Mutating an antibody Fv against a Coccomyxa rhodanese domain-containing protein

A loop glutamine marked the site on this target, a rhodanese domain-containing protein from Coccomyxa, and the starting antibody Fv closed around it with CDR-L3. Nothing was assayed: all structures and effects on binding were computed.

Target: MPIGFIEGKELAALLRGPEKASTCVLDVRDADFAGGHIPGVLNIWSDEFAGDDSVDSIIKQHAFTQYKMIVVTCFMSQQRGPSCARRVDSRLEMLNDPGRPAVKVLYGGMRKFKQDYAGQPDLLEDC

Starting Fv: VH: EVQLVESGGGLVKPGGSLKLSCTASGFTFSKYDMSWVRQTPEKRLEWVAFISRGGKLKYYPDTVKGRFTISRDNAENTLYLQMSSLKSEDTAIYYCARVDDSGLAYWGLGTTLTVSS VL: DIQMTQSPSSLSASLGGRVTITCKASQDVYKQLAWYQHKPGKGPRLLIHYADELLPGIPSRFSGSGSGRDYSFSISNLEPEDVATYYCLQVLFLYSFGAGTKLELK

Predicted starting complex, target first:
């Protein structure tokens, strides 16, 4: 099951435009969440995605089906992000909802996003 | 400085069991995911197990799934690999590696497992 | 599971020369690809991540490139310490290593 990536510039455009309310940013960092994050981000540690029941509960609790896009990130988007994104996408597919959100991983993770958008508080807070 | 020290390797007969340990120092162990990787006698590198920093997410390739169990004790800064139903193809040097989001960034020097009748 | 096809299996080159090693993934890995150097008696050393980003302290004569399924790694101005086996690794989902390329000097 391939998972797509989204560039930081595209995510920034979504967050600054009319699609902001229909875009969920899911940051799966844990202790390394410190040092800056996207305002309004949903932070759920990657360990919480270990089982299907846990993922189903997260989808329900945070109403993932109401978004057009779920953008998953971690620090570099090289394991935690892609893994969690695949699990979310797989469980959403099981719902067989033709209107289900697209699930994407932030290319370059928060490391690149923080570099690219330093000093822009609409995109990064608590730096 | 980051240090990873593997131990527990040895000579085991096919079908046997062995538990490897990896002791970590020079960093906050509980902040990092960990992996085991082995180097076969043919000099191929094969990933064999992954565990998340909180210990809940575990992954294995099909070649060892059901036979190997990765675990960690964050209070003791120690990573483990419990191996059972060992086969001759499990003969290798076993490395523990610290997982950063950038990949497998730091490795130990390895411990050798030989599975031989 | 993502398969990595690395070639060639071995190389022989002269000091000061240049070599190129390739890896092809069975599917798009979105530049989630690393290159390692491995010498006997030591653990593998991470040289490059994100296909083309050098780790701190790695000499600029090492380079990486590629996207999609096709990736390349080059060493220019070869030095004696570059004698090693080199591996690619995809880190998109799980881990898959290429089979390795043994580099020797003529």
């Amino acid at each position: 099951m391939p998972i797509g990536f989204i560039e930081g510039k595209e995510l920034a455009a979504l967050l600054r435009g009319p699609e902001k309310a229909s875009t969920c940013v899911l940051d799966v960092r844990d202790a390394d969440f410190a040092g800056g994050h996207i305002p309004g981000v949903l932070n759920i540690w990657s360990d919480e995605f270990a089982g299907d029941d846990s993922v189903d509960s997260i989808i329900k609790q945070h109403a993932f089906t109401q978004y057009k896009m779920i953008v998953v990130t971690c620090f570099m988007s090289q394991q935690r992000g892609p893994s969690c994104a695949r699990r979310v996408d797989s469980r959403l597919e099981m719902l067989n909802d033709p209107g289900r959100p697209a699930v994407k991983v932030l290319y370059g993770g928060m490391r690149k996003f923080k570099q690219d958008y330093a000093g822009q508080p609409d995109l990064l807070e608590d730096c | 400085e980051v240090q990873l020290v593997e131990s527990g390797g040895g000579l085991v007969k096919p079908g046997g069991s062995l538990k490897l340990s990896c002791t970590a120092s020079g960093f906050t162990f509980s902040k990092y995911d960990m992996s085991w990787v082995r180097q076969t006698p043919e000099k191929r590198l094969e990933w064999v197990a992954f565990i998340s920093r909180g210990g809940k997410l575990k992954y294995y390739p099909d070649t060892v799934k059901g036979r190997f169990t990765i675990s960690r004790d964050n209070a003791e800064n120690t990573l483990y690999l419990q191996m059972s139903s060992l086969k001759s193809e499990d003969t290798a040097i076993y490395y523990c590696a610290r997982v950063d989001d950038s990949g497998l960034a730091y490795w130990g020097l390895g411990t050798t497992l030989t599975v031989s009748s | 599971d993502i398969q990595m096809t690395q070639s060639p299996s071995s190389l022989s080159a002269s000091l000061g020369g240049r070599v190129t090693i390739t890896c092809k993934a069975s599917q798009d890995v979105y530049k989630q690809l690393a290159w390692y150097q491995h010498k006997p008696g030591k653990g593998p050393r991470l040289l490059i991540h994100y296909a083309d980003e050098l780790l701190p302290g790695i000499p600029s004569r090492f380079s990486g490139s590629g996207s999609g399924r096709d990736y390349s790694f080059s060493i220019s101005n070869l030095e004696p310490e570059d004698v090693a086996t080199y591996y690619c690794l995809q880190v998109l989902f799980l881990y898959s290593f290429g089979a390795g390329t043994k580099l020797e000097l003529k």

That glutamine was Q79. Numbering is sequential along each chain; antibody residues carry VH or VL, and unprefixed residues are the target's. Each design was compared with its parent, the best design up to that point.

The first design, VL F93I, replaced a CDR-L3 ring that lay against R86. It was predicted to bind worse and had no reliable docking. The flat ring may have suited the arginine better in this setting.

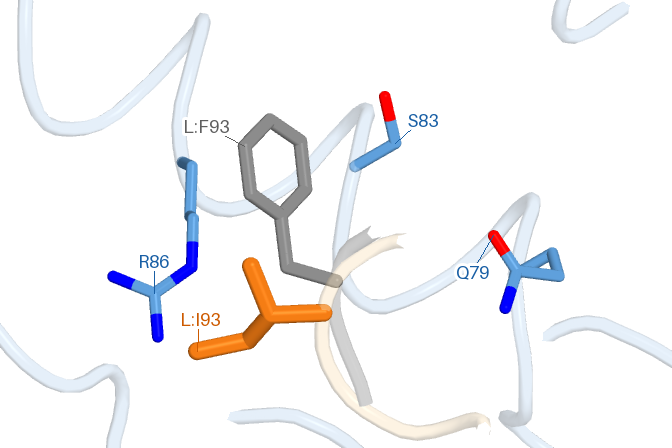
VL F93I near Q79, S83 and R86, with the old side chain gray, the new one orange and target residues blue. The close-ups each come from a single predicted structure, whose polar contacts are dashed; a bond that most other predictions lack is treated as absent in the text.

Next came VL Y30A, Y50S and F93E together. VL Y30 had touched F5, VL F93 had touched R86, and VL Y50 had packed against M76 and Q78 while hydrogen bonding to the M76 backbone. The combination was a poorer predicted binder, with an uncertain pose. Losing three rings probably removed too much packing, though no single mutation could be blamed.

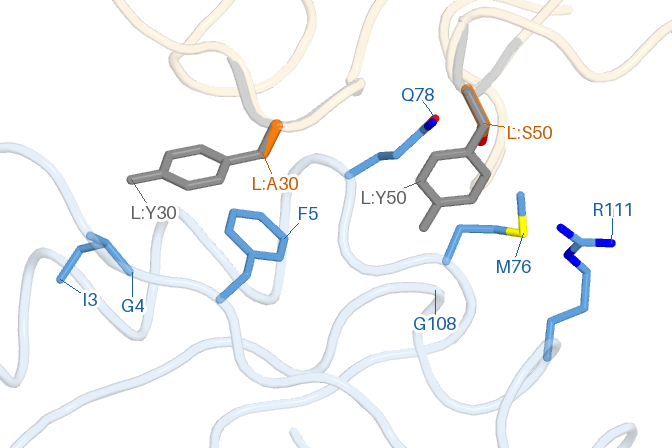
VL Y50S and Y30A overlaid on the parent's pose, with F5, M76, Q78 and R111.

VL Y30L exchanged the CDR-L1 tyrosine on F5 for an aliphatic side chain. This was predicted to be damaging, and the Fv could not be placed confidently. Hydrophobicity alone was apparently insufficient beside F5.

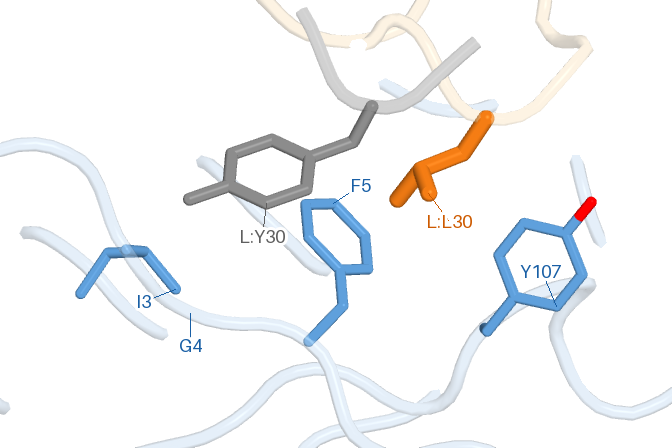
VL Y30L with I3, F5 and Y107.

In CDR-H2, VH K56S shortened a lysine that packed against D47 and formed a salt bridge with E48. Predicted binding worsened, and no dependable pose emerged. Serine presumably lacked the reach and charge for this acidic patch.

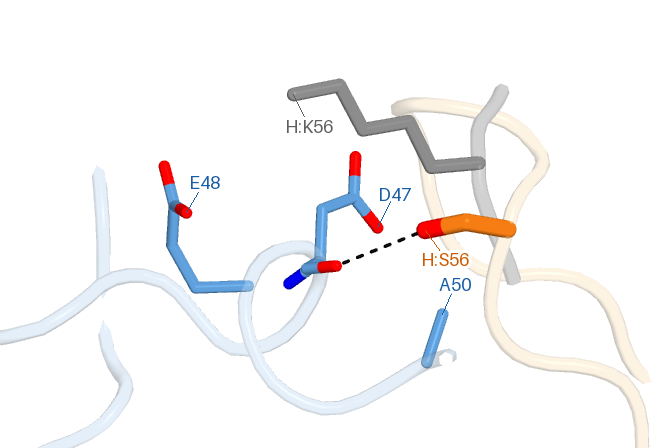
VH K56S with D47, E48 and A50.

VL Q32A trimmed a glutamine that touched F5 and hydrogen bonded to Q78. It was a far better predicted binder and became the parent. The alanine packed against Q78, VL V91 and VL L92 formed main-chain hydrogen bonds with the Q79 backbone, and VL H49 reached M76. Backbone bonds from VH G54 to D47 and VH G103 to Q78 disappeared, as did VH L57's contact with S46. The smaller residue probably let VL settle closer to the loop.

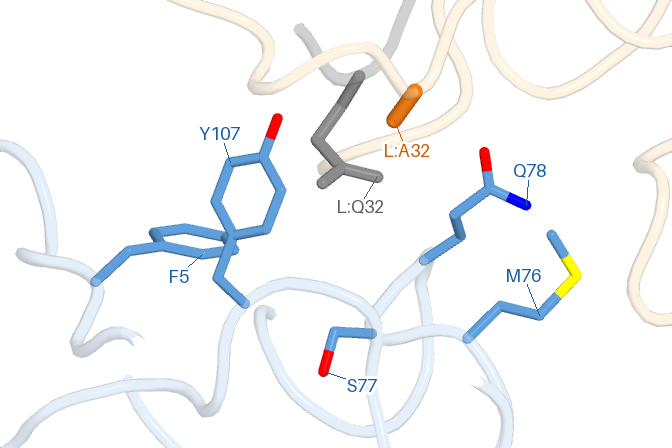
VL Q32A with F5, M76, Q78 and Y107.

VL L94G removed the side chain of a residue whose backbone bonded to Q79. The design was predicted to bind worse. That bond survived, but VL V91 no longer paired with the Q79 backbone, and the contacts of VL H49 with M76 and VH D101 with Q78 were lost despite gains elsewhere. Glycine may have shifted the loop unfavorably in this parent.

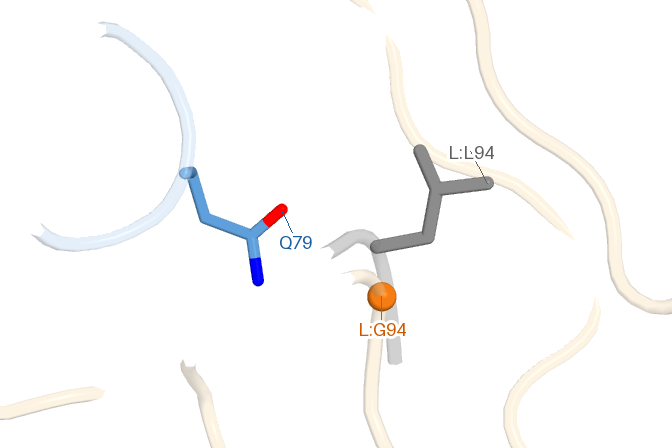
VL L94G beside Q79.

The following design combined VH F50Y, VL Y30F and VL V91I. VH F50 had grazed Q79, VL Y30 had rested on F5 and Y107, and VL V91 had packed against Q78 and bonded to the Q79 backbone. Together they were predicted to be damaging. The side-chain contacts persisted and VH Y59 gained a bond to S83, but VL positions 91 and 92 both lost their backbone pairing with Q79, a plausible cost that could not be assigned to one mutation.

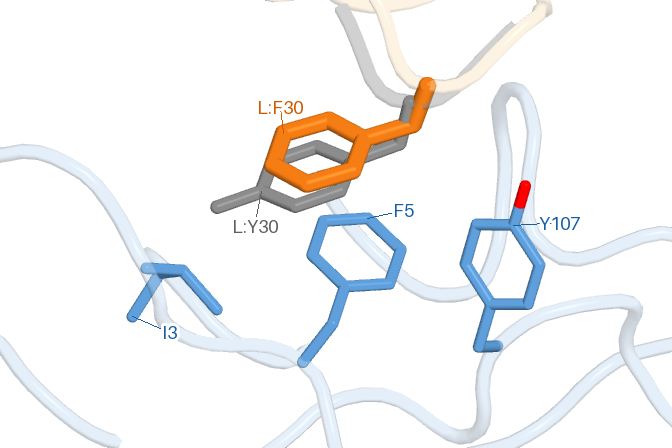
VL Y30F with I3, F5 and Y107.

VH G55Y put a ring on a CDR-H2 glycine that scarcely reached D47. It was predicted to be advantageous and was carried forward. The tyrosine made equally little contact, so the interface did not explain the gain.

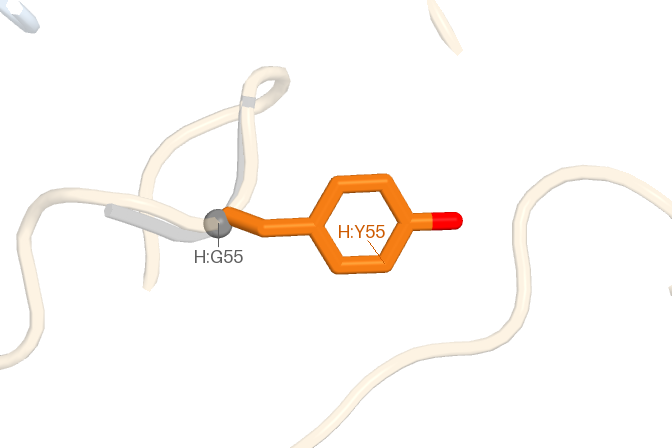
VH G55Y, with no target residue close enough to draw.

VL A51S altered a CDR-L2 position with no persistent target contact. Predicted binding was essentially unchanged, and the parent stayed. The serine also remained clear of the target.

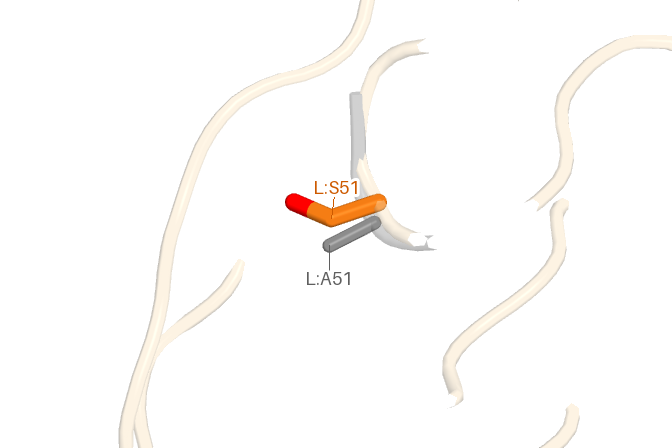
VL A51S, with no target residue nearby.

VL L55Q, F93I and L94G then came together. VL L55 had made no lasting contact, VL F93 had packed against S83 and R86, and VL L94 had bonded to Q79 through its backbone. This design was a better predicted binder and became the parent. VL I93 lay against P82 and R86, VL G94 kept the Q79 bond, and VL Q55 stayed off the target. VL V91 and VL Y95 gained contacts with Q79, while VH D101 lost those with M76, Q78 and R80. F93I and L94G had each fared worse alone in earlier parents, so their effects probably depended on context; L55Q was never tested separately.

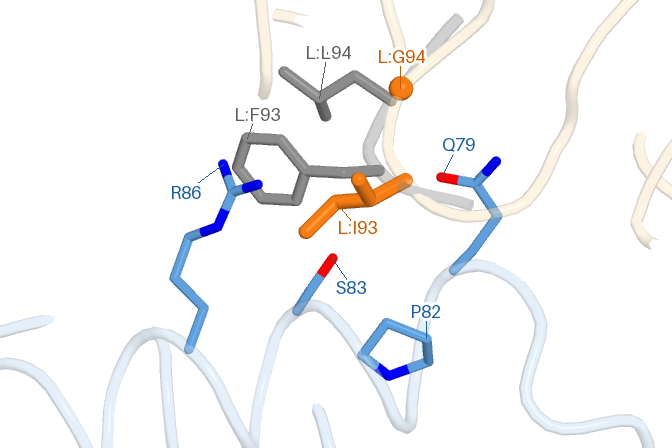
VL F93I and L94G with Q79, P82, S83 and R86.

VH R53Y replaced an arginine that packed against D30 and formed a salt bridge with it, albeit near the like-charged R80. The mutant was predicted to bind far worse. Tyrosine still touched D30, but the salt bridge was gone and VH L57 left S46. The charge pair apparently outweighed any repulsion from R80.

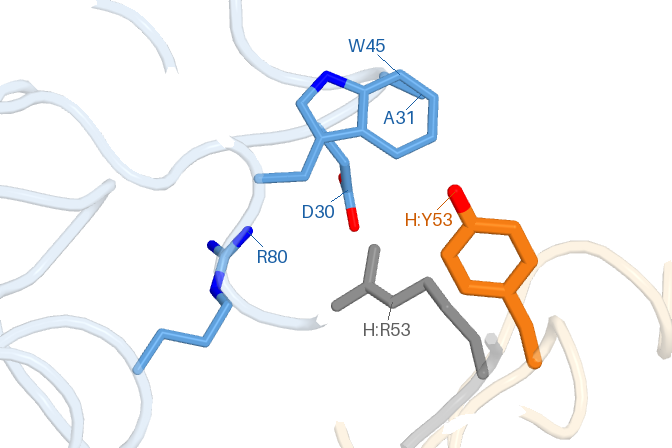
VH R53Y with D30, A31, W45 and R80.

Another design joined VH L57N, VL Q27I and VL Y30E. VH L57 had covered S46, D47 and A50, VL Q27 had touched P2, and VL Y30 had lain on F5 and Y107. It was a much poorer predicted binder, without a trustworthy pose. Making two packing residues polar was a likely cause, although the mutations were not separated.

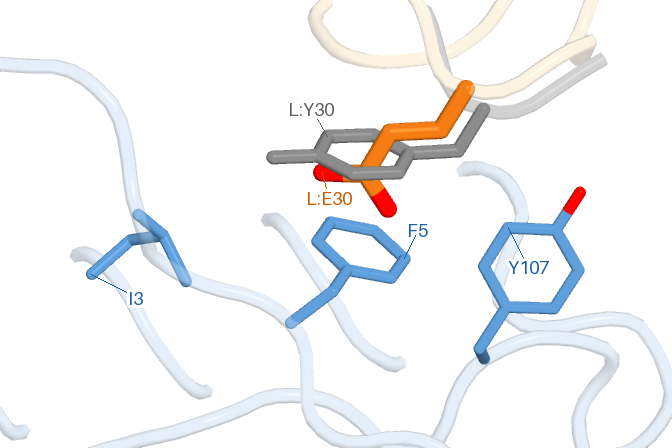
VL Y30E superimposed on the parent's pose, with I3, F5 and Y107.

VH Y55I swapped the tyrosine that only brushed D47. It was predicted to be tolerated, and the parent was retained. The isoleucine's backbone bonded to D47, while VH R53 lost its packing against D30. A ring was evidently not required here.

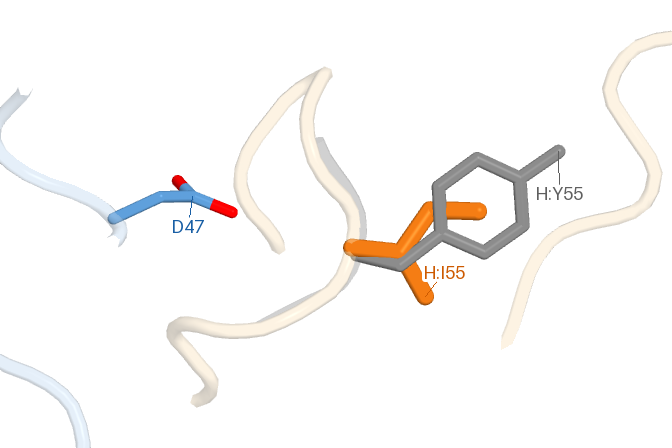
VH Y55I beside D47.

VL V91N changed a valine that packed against Q78 and bonded to Q79 through its backbone. Predicted binding stayed about level, leaving the parent in place. Asparagine kept the bond but not the packing, suggesting that the main chain mattered more.

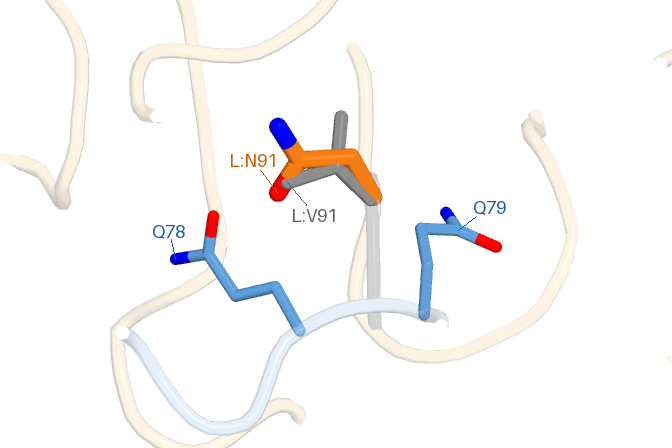
VL V91N with Q78 and Q79.

VL Y30R placed a cation where the tyrosine met F5 and Y107. This was predicted to be severely damaging. Arginine touched both residues, so lost contacts were no explanation; a flexible, charged chain probably suited the aromatic patch less well than a ring.

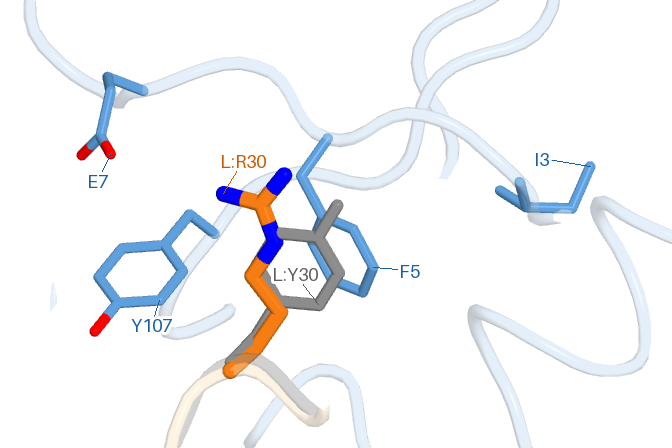
VL Y30R with I3, F5, E7 and Y107.

VL Y95R replaced a ring packed against Q79. The design was predicted to bind worse. Arginine hydrogen bonded to Q79 and VH D101 regained its R80 salt bridge, but VL V91 lost its bond to Q79. The ring may have held the glutamine in position more effectively.

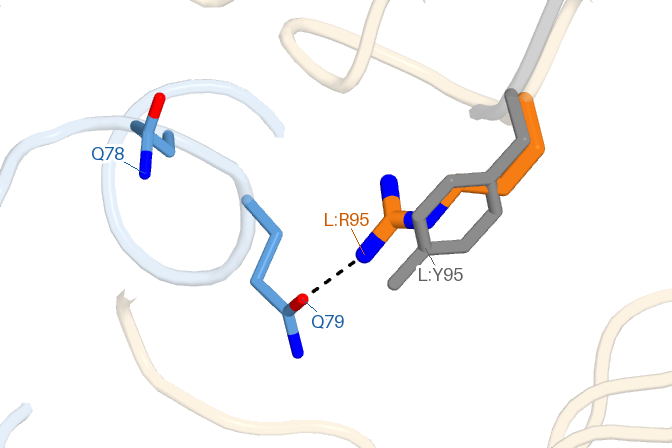
VL Y95R with Q78 and Q79.

The best design carried VH G55Y and VL Q32A, L55Q, F93I and L94G. It was predicted to bind far better than the start, with a confidently modelled interface.

Final Fv: VH: EVQLVESGGGLVKPGGSLKLSCTASGFTFSKYDMSWVRQTPEKRLEWVAFISRGYKLKYYPDTVKGRFTISRDNAENTLYLQMSSLKSEDTAIYYCARVDDSGLAYWGLGTTLTVSS VL: DIQMTQSPSSLSASLGGRVTITCKASQDVYKALAWYQHKPGKGPRLLIHYADELQPGIPSRFSGSGSGRDYSFSISNLEPEDVATYYCLQVLIGYSFGAGTKLELK

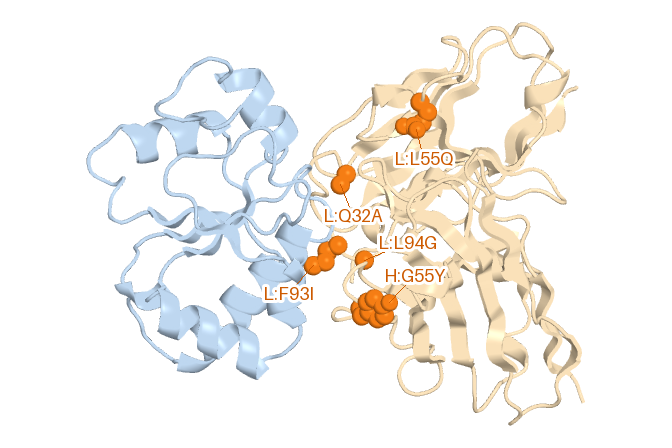
The final complex, with the target pale blue, the Fv pale orange and side chains differing from the start as orange spheres.

Overall, the predictions favored a close fit around Q78 and Q79: a small side chain at VL 32, backbone hydrogen bonds from VL 91, 92 and 94, and tyrosine at VL 95. They favored tyrosine at VL 30 against F5 and Y107, and positive charges at VH 53 and VH 56 facing D30 and E48. VH L57 on the D47 helix and VL Y50 on M76 also remained, but were mutated only in combinations. The changes to avoid were leucine or arginine at VL 30, arginine at VL 95, and loss of either CDR-H2 salt bridge. Isoleucine at VL 93 and glycine at VL 94 were favored only together, alongside VL L55Q.